# Nanobody variants against Arabidopsis pectinesterase inhibitor 1

The target is pectinesterase inhibitor 1 from Arabidopsis thaliana.

Target sequence: ITSSEMSTICDKTLNPSFCLKFLNTKFASPNLQALAKTTLDSTQARATQTLKKLQSIIDGGVDPRSKLAYRSCVDEYESAIGNLEEAFEHLASGDGMGMNMKVSAALDGADTCLDDVKRLRSVDSSVVNNSKTIKNLCGIALVISNMLPRN

Starting nanobody, numbered sequentially along the chain: QLQLVETGGGLVKPGGSLRLSCVVSGFTIRGYRMAWVRQAPGKELEWVSSIRTIQGFPYYEDSVKGRFTISTDNAKNTLYLQMSSLKPEDTAVYYCARSRSASSVRGAHHWGQGTQVTVSS

In silico complex, binder last:
Amino acid sequence: ITSSEMSTICDKTLNPSFCLKFLNTKFASPNLQALAKTTLDSTQARATQTLKKLQSIIDGGVDPRSKLAYRSCVDEYESAIGNLEEAFEHLASGDGMGMNMKVSAALDGADTCLDDVKRLRSVDSSVVNNSKTIKNLCGIALVISNMLPRN
Amino acid sequence: QLQLVETGGGLVKPGGSLRLSCVVSGFTIRGYRMAWVRQAPGKELEWVSSIRTIQGFPYYEDSVKGRFTISTDNAKNTLYLQMSSLKPEDTAVYYCARSRSASSVRGAHHWGQGTQVTVSS
């Protein structure tokens, strides 16, 4: 994809500077469908890492209030990962609308986790940072999903 | 402090139109999913419509498809519901909310006070 295409995509996201940094590592992608797949791969990898971190935090022992919030995040990230798997299937079948819907649901999960943990006095910074990164990656995937050819 | 303020309700005849507005303060709606829900007299809350405010498709409950349009003005931090071809069964208090779900009232949180819509001859 071209520098102009990257700018077009990133201007439509909430965080254009994050988007440009991410897409500059992906400029070798031959087309929007390949870029979408790479973006979903990166999102799913980060979501899986976040889920593992959440499980480790819970297993390591935390106060009951924190445990409740982190367990909520576990539920949200398990759901988000499933939604991202379905987004891959929609992408593969050329269904940009289906991809958009599933990515949007995964983004909702990251939002919910952030809301639940922001009430804690002390929160694991990697859960917060990963959740913000996942939101940004989903935002890129949403833009690409709307640019894909219809059938 | 989070605040969502709905306006634009009122009395309208069947077949009429209204535009509801929801002005939000305390958070920026850009990037979140926003929803309209309603409660008819004596009924449970019903999800009406939702949209992710950036790059999302709008979702509508079946009975309002083709008659209602959800939209946003991110610069004004405002959510809208354009209602047309109104029917008496649309009579309800309409609430805007931030939502965790595309099509469920269970995902709605951070509610406004609501605005009354009455469709009557």

Every structure and outcome here is computed, and none is measured in the lab.

## The binder loops around target Leu14 and Ser104

We begin with R30E, in the binder's CDR1. The starting design has no reliable placement on the target, so we cannot say what Arg30 touches. This mutant is more likely to bind, by the model, and becomes the running best. Glu30 rests against target Leu14, though that contact does not explain the gain.

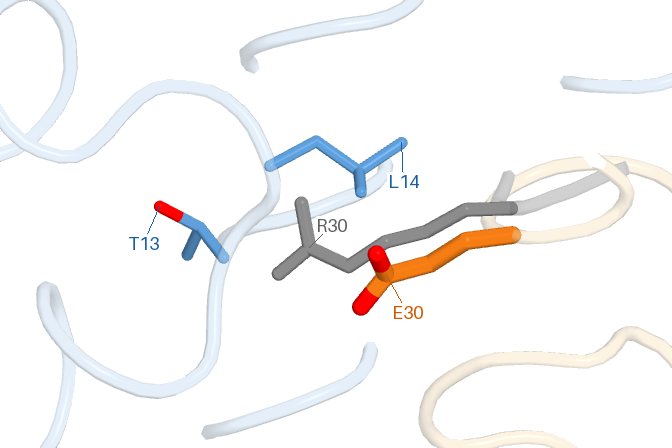
R30E near target Thr13 and Leu14, with the old side chain gray, the new one orange and target residues blue. Here and below, any dashes link polar atoms that lie close in one sampled model; the text follows the consensus of the predictions, so the two can differ.

Next comes Y32N+I54R+F57I. Binder Tyr32 grazes target Asp111, while in CDR2 Ile54 lies against target Thr13 and Leu14, and Phe57 against Met97 and Asn100. The modelled interface deteriorates sharply. The nanobody has no convincing position, perhaps because two nonpolar contacts are altered at once.

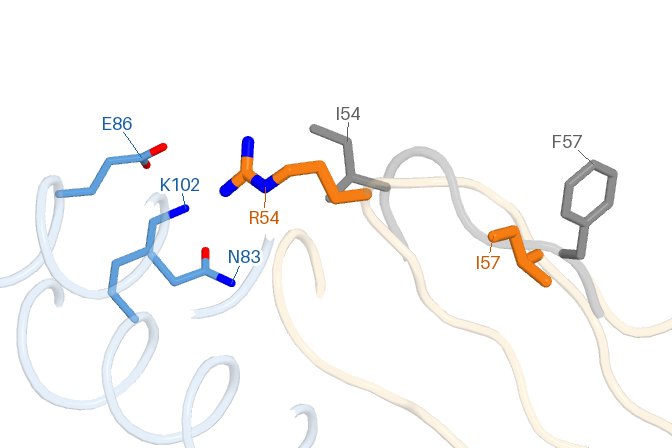
I54R and F57I with target Asn83, Glu86 and Lys102, the old binder overlaid on the new pose.

Now take E30R+R52L+A102P. Glu30 touches target Leu14, and Ala102, in CDR3, brushes target Asp108. Arg52, in CDR2, hydrogen-bonds to target Ser104, leans on Leu107 and forms a salt bridge with Asp108. The mutant is predicted to bind much more tightly, and we carry all three mutations forward.

The restored Arg30 still meets Leu14, Leu52 sits against Ser104 and Leu107, and Pro102 skims target Ala105 and Asp108. Binder Arg33, Gln55 and Phe57 gain contacts with target Asp108, Lys12 and Asn100, respectively. Leucine may suit this partly nonpolar patch, and proline may steady CDR3, but we cannot divide the credit.

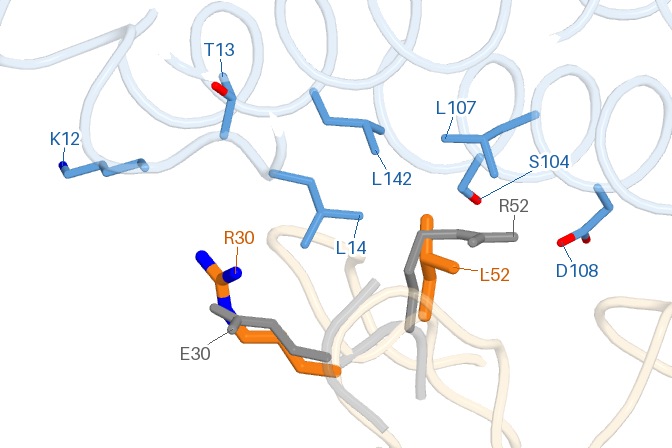
R52L and E30R among target Lys12, Thr13, Leu14, Ser104, Leu107, Asp108 and Leu142.

What about R33Y? Arg33, in CDR1, hydrogen-bonds to target Ser104 and lies against Asp108 in a salt bridge. The mutation is expected to hurt badly. No dependable pose remains, which suggests that a neutral ring cannot stand in for a positive charge beside Asp108.

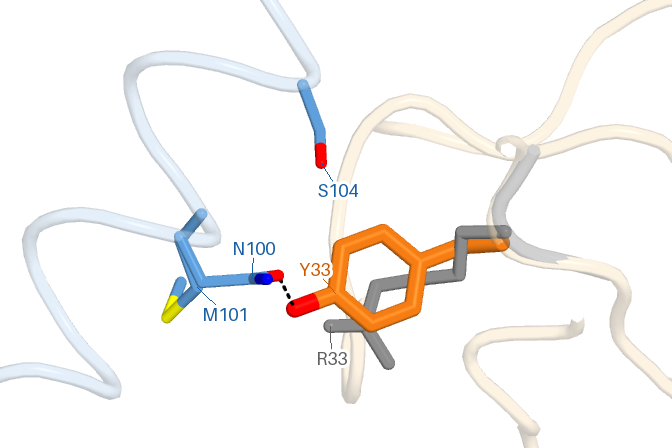
R33Y with target Asn100, Met101 and Ser104, the old binder overlaid on the new pose.

## Contacts at target Leu14 and Met101

In R30L+Q55V+Y59M, we replace the arginine beside target Leu14 and two CDR2 residues. Binder Gln55 touches target Lys12, Leu142 and Val143, bonds through its backbone to Asn100 and Asn146, and through its side chain to Asn146. Tyr59 rests on target Met101 and hydrogen-bonds to its backbone. By the model, binding becomes far less likely. The placement is now uncertain, plausibly because valine and methionine cannot supply those side-chain hydrogen bonds.

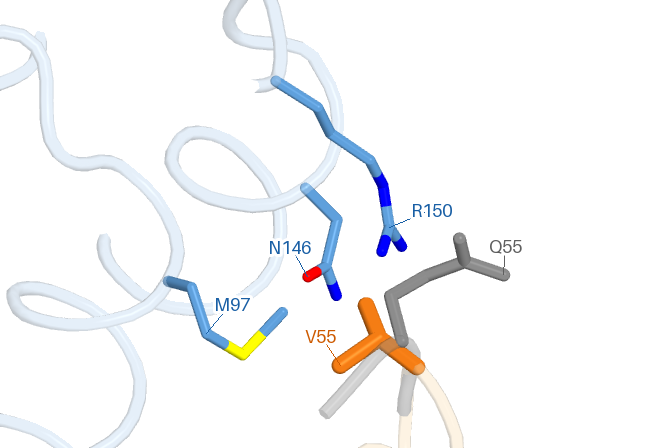
Q55V with target Met97, Asn146 and Arg150, the old binder overlaid on the new pose.

G31D changes a CDR1 glycine that only just reaches target Leu14. Predicted binding is much weaker, with no well-defined pose. So faint a contact explains little, although an added negative charge may be unwelcome at this spot on a largely acidic site.

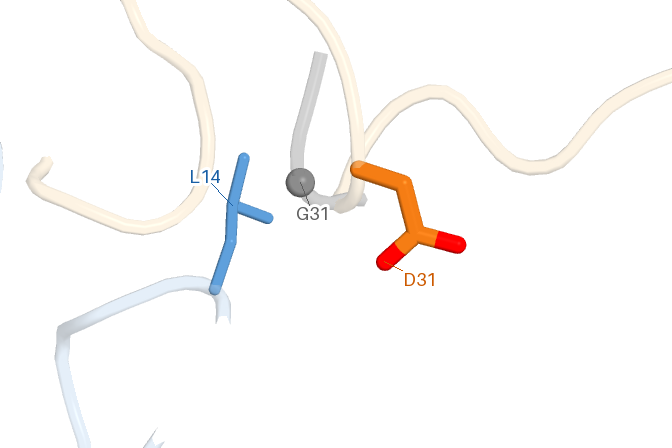
G31D with target Leu14, the old binder overlaid on the new pose.

Here is Y59M alone, replacing the ring and hydroxyl that engage target Met101. The modelled interface deteriorates greatly. Met59 hardly reaches Met101, the hydrogen bond is gone, and binder Arg33 loses its bond to target Ser104. So this mutation is damaging even without its earlier companions, probably because tyrosine offers both a broad surface and a hydrogen-bond donor.

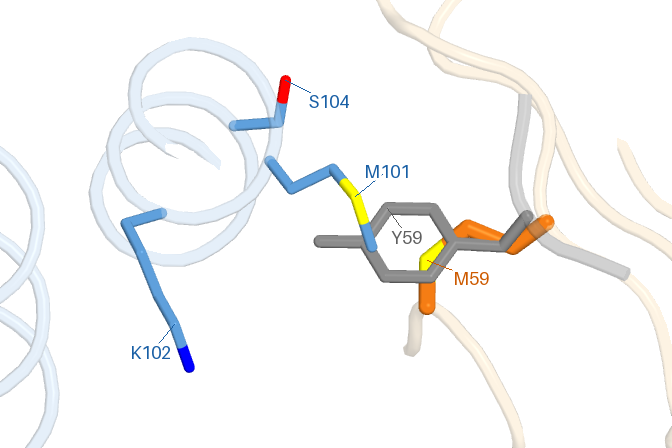
Y59M beside target Met101, Lys102 and Ser104.

## CDR2 and CDR3 along the helical face

Consider F57D+R98Y+R100N. Phe57 covers target Met97, Asn100 and Met101. In CDR3, Arg98 forms salt bridges with target Asp111 and Asp115, and Arg100 with Asp115 and Asp116, despite the like charge of target Arg119 nearby. The model makes this mutant far less likely to bind and cannot place it reliably. Removing two positive charges and adding a negative one presumably suits this acidic helix poorly, and losing the ring may add to the cost.

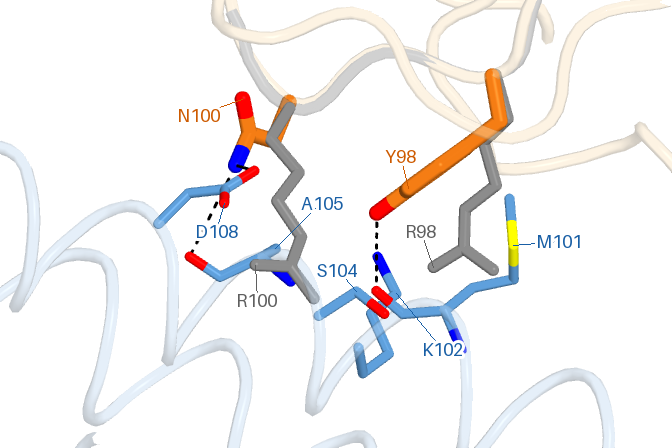
R100N and R98Y with target Met101, Lys102, Ser104, Ala105 and Asp108, the old binder overlaid on the new pose.

G56L+P58L+Y59W stays within CDR2. Gly56 and Pro58 lightly touch target Asn100 and Met101, respectively, and Tyr59 bonds to the Met101 backbone. Together the mutations are expected to hurt severely. No clear pose emerges. Glycine and proline may shape the loop, or tryptophan may fail to replace tyrosine's hydrogen bond.

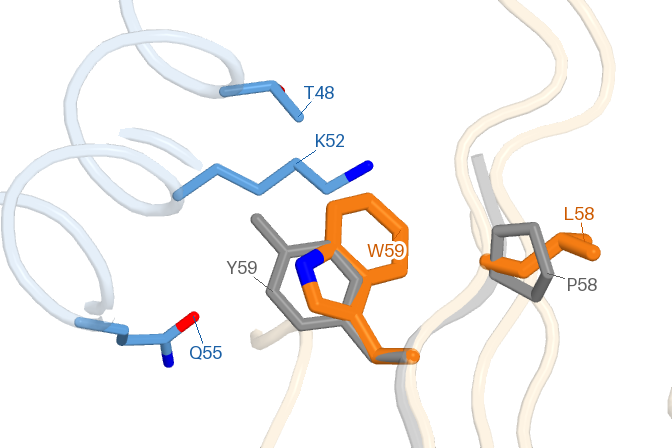
Y59W and P58L with the target's Thr48, Lys52 and Gln55, the old binder overlaid on the new pose.

Turn to L52Y+T53E+S101R. Leu52 contacts target Ser104 and Leu107, its neighbour Thr53 has no steady partner, and Ser101, in CDR3, grazes target Asp108. This mutant is predicted to bind far more weakly.

Tyr52 reaches target Leu107 and Leu142 but leaves Ser104, Glu53 finds no lasting contact, and Arg101 merely brushes target Glu76 and Asp108. Binder Arg33 and Gln55 both lose packing. The larger ring may displace its neighbours, or the glutamate's charge may be unfavorable.

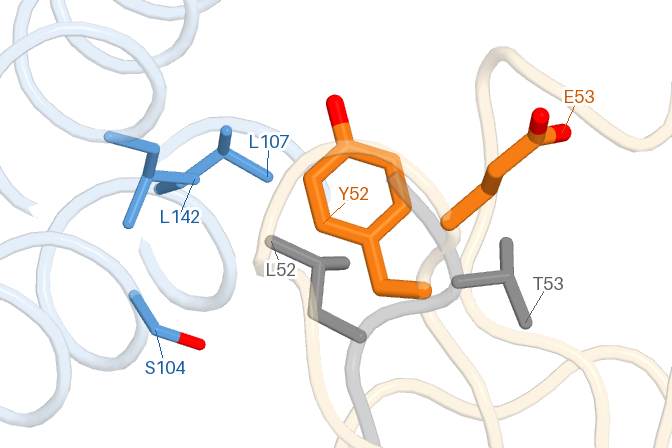
L52Y and T53E with target Ser104, Leu107 and Leu142.

Now we look at S101R by itself, replacing that serine at the edge of target Asp108. The modelled interface improves, and this becomes the running best. Arg101 forms a salt bridge with target Glu76, apparently reaching a charge that serine is too short to meet. That points to L52Y, T53E or their interplay with Arg101 as the trouble in the previous mutant.

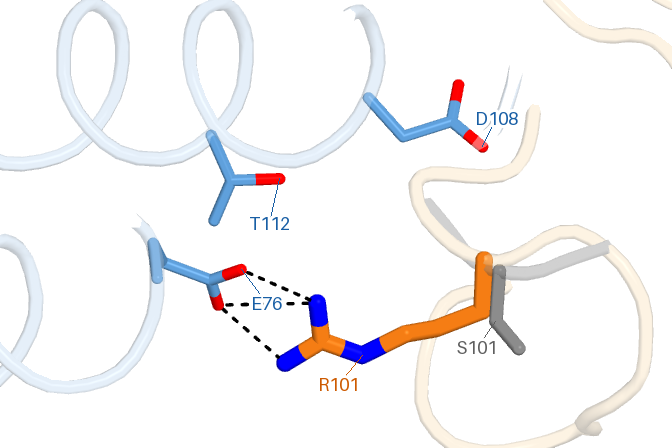
S101R with target Glu76, Asp108 and Thr112.

R30Y+G56Y+R100Y puts a tyrosine in each CDR. Arg30 lies on target Leu14, and Gly56 skims target Asn100. Binder Arg100 touches target Thr112 and pairs with Asp115 and Asp116. Binding is much less likely, by the model, and the pose is unresolved. Lost salt bridges are a reasonable suspect, as is crowding at position 56, but neither is tested alone.

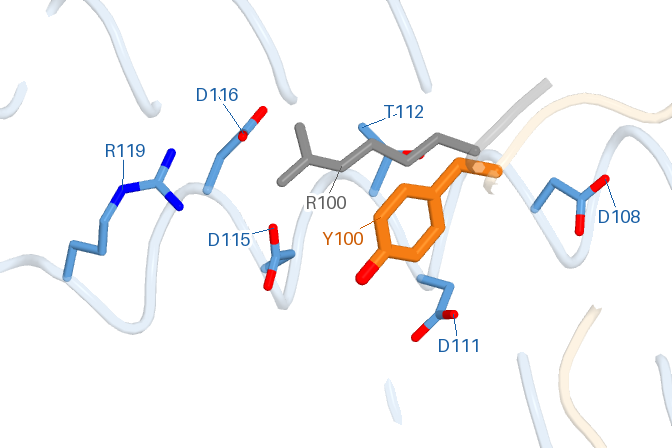
R100Y with target Asp108, Asp111, Thr112, Asp115, Asp116 and Arg119.

## Beside target Leu14 and Asp108

With G31L, we return to the glycine at the fringe of target Leu14. Predicted binding is essentially unchanged, so the running best keeps glycine. Leu31 settles against Leu14, and its backbone bonds to target Lys135, but binder Arg33 loses its Ser104 bond and its packing against Asp108. Gains and losses may cancel. Since leucine fits, aspartate's problem is more likely its charge or polarity than its size.

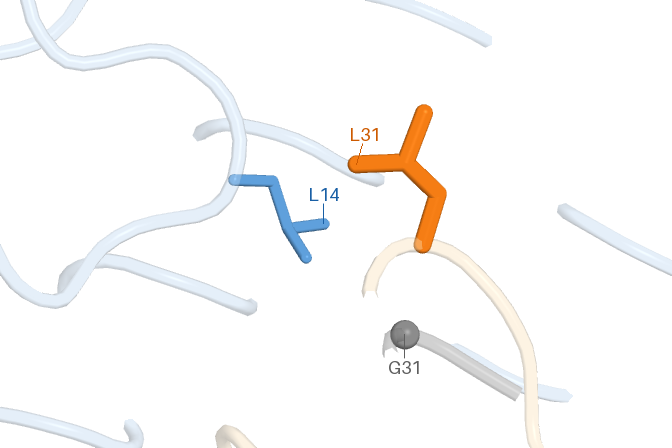
G31L beside target Leu14.

L52Q places an amide where leucine meets target Ser104 and Leu107. The mutant is about as likely to bind, by the model, and Leu52 stays. Gln52 retains Ser104 and trades Leu107 for a hydrogen bond to target Asp108, while binder Ile54 loses touch with target Thr13 and Leu14. Moderate size may matter more at position 52 than strict hydrophobicity.

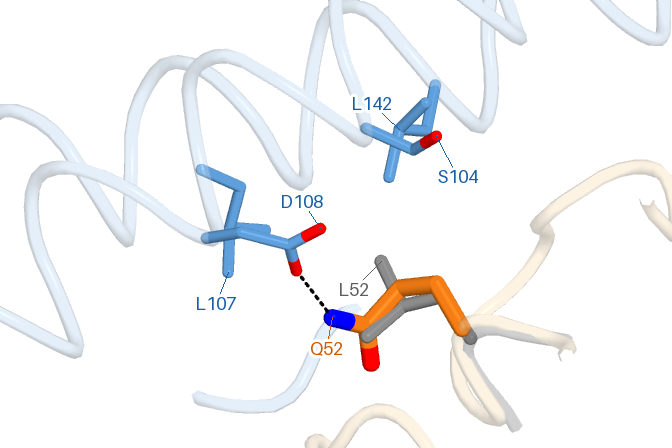
L52Q with target Ser104, Leu107, Asp108 and Leu142.

P102I replaces the CDR3 proline that lightly touches target Ala105 and Asp108. The modelled interface deteriorates drastically, leaving no trustworthy pose. Such slight contacts do not account for that. Proline may hold the loop in shape, or branched isoleucine may not fit.

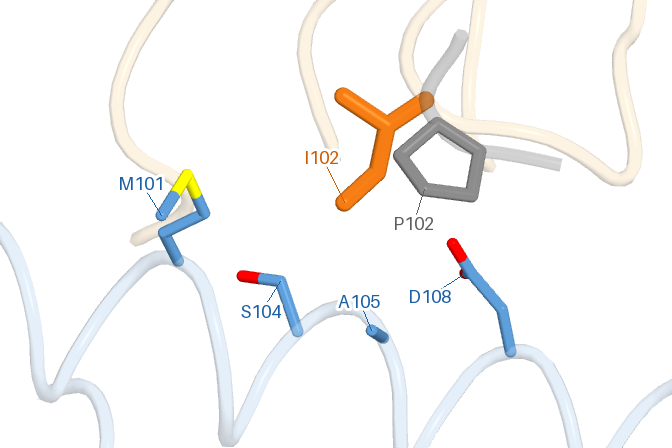
P102I with target Met101, Ser104, Ala105 and Asp108.

## The interface as a whole

The best design overall differs from the start by R52L+A102P+S101R, with position 30 back at arginine. It is predicted to bind much more tightly than the start, and confidence in its modelled interface is moderate.

Its sequence: QLQLVETGGGLVKPGGSLRLSCVVSGFTIRGYRMAWVRQAPGKELEWVSSILTIQGFPYYEDSVKGRFTISTDNAKNTLYLQMSSLKPEDTAVYYCARSRRPSSVRGAHHWGQGTQVTVSS

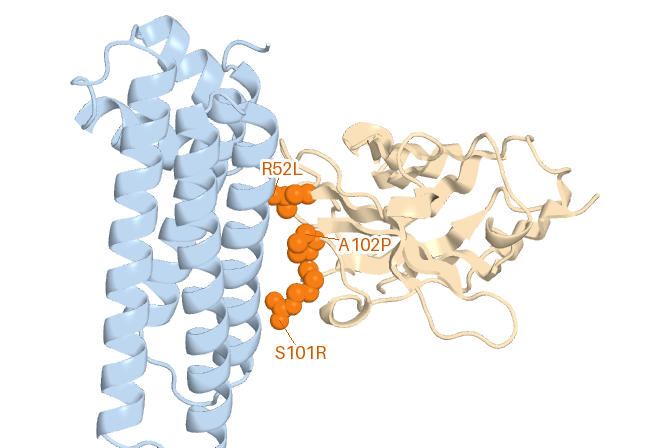
The final complex, with the target pale blue, the binder pale orange and side chains that differ from the start as orange spheres.

So what does this target want? The predictions favor positive side chains facing its acidic residues: binder Arg33 at target Asp108, Arg98 and Arg100 along target Asp111, Asp115 and Asp116, and Arg101 at target Glu76.

In CDR2, they favor a medium-sized leucine or glutamine at 52, and Tyr59 for its packing and hydrogen bond at target Met101. Nonpolar Ile54, hydrogen-bonding Gln55 and aromatic Phe57 complete the binder's surface, although each is changed only alongside other mutations. In CDR3, proline is preferred to isoleucine at 102.

The predictions argue against aspartate at binder position 31, against methionine at 59, and against trading salt-bridging arginines for neutral residues. More tentatively, they discourage bulky replacements at binder positions 52, 56 and 58.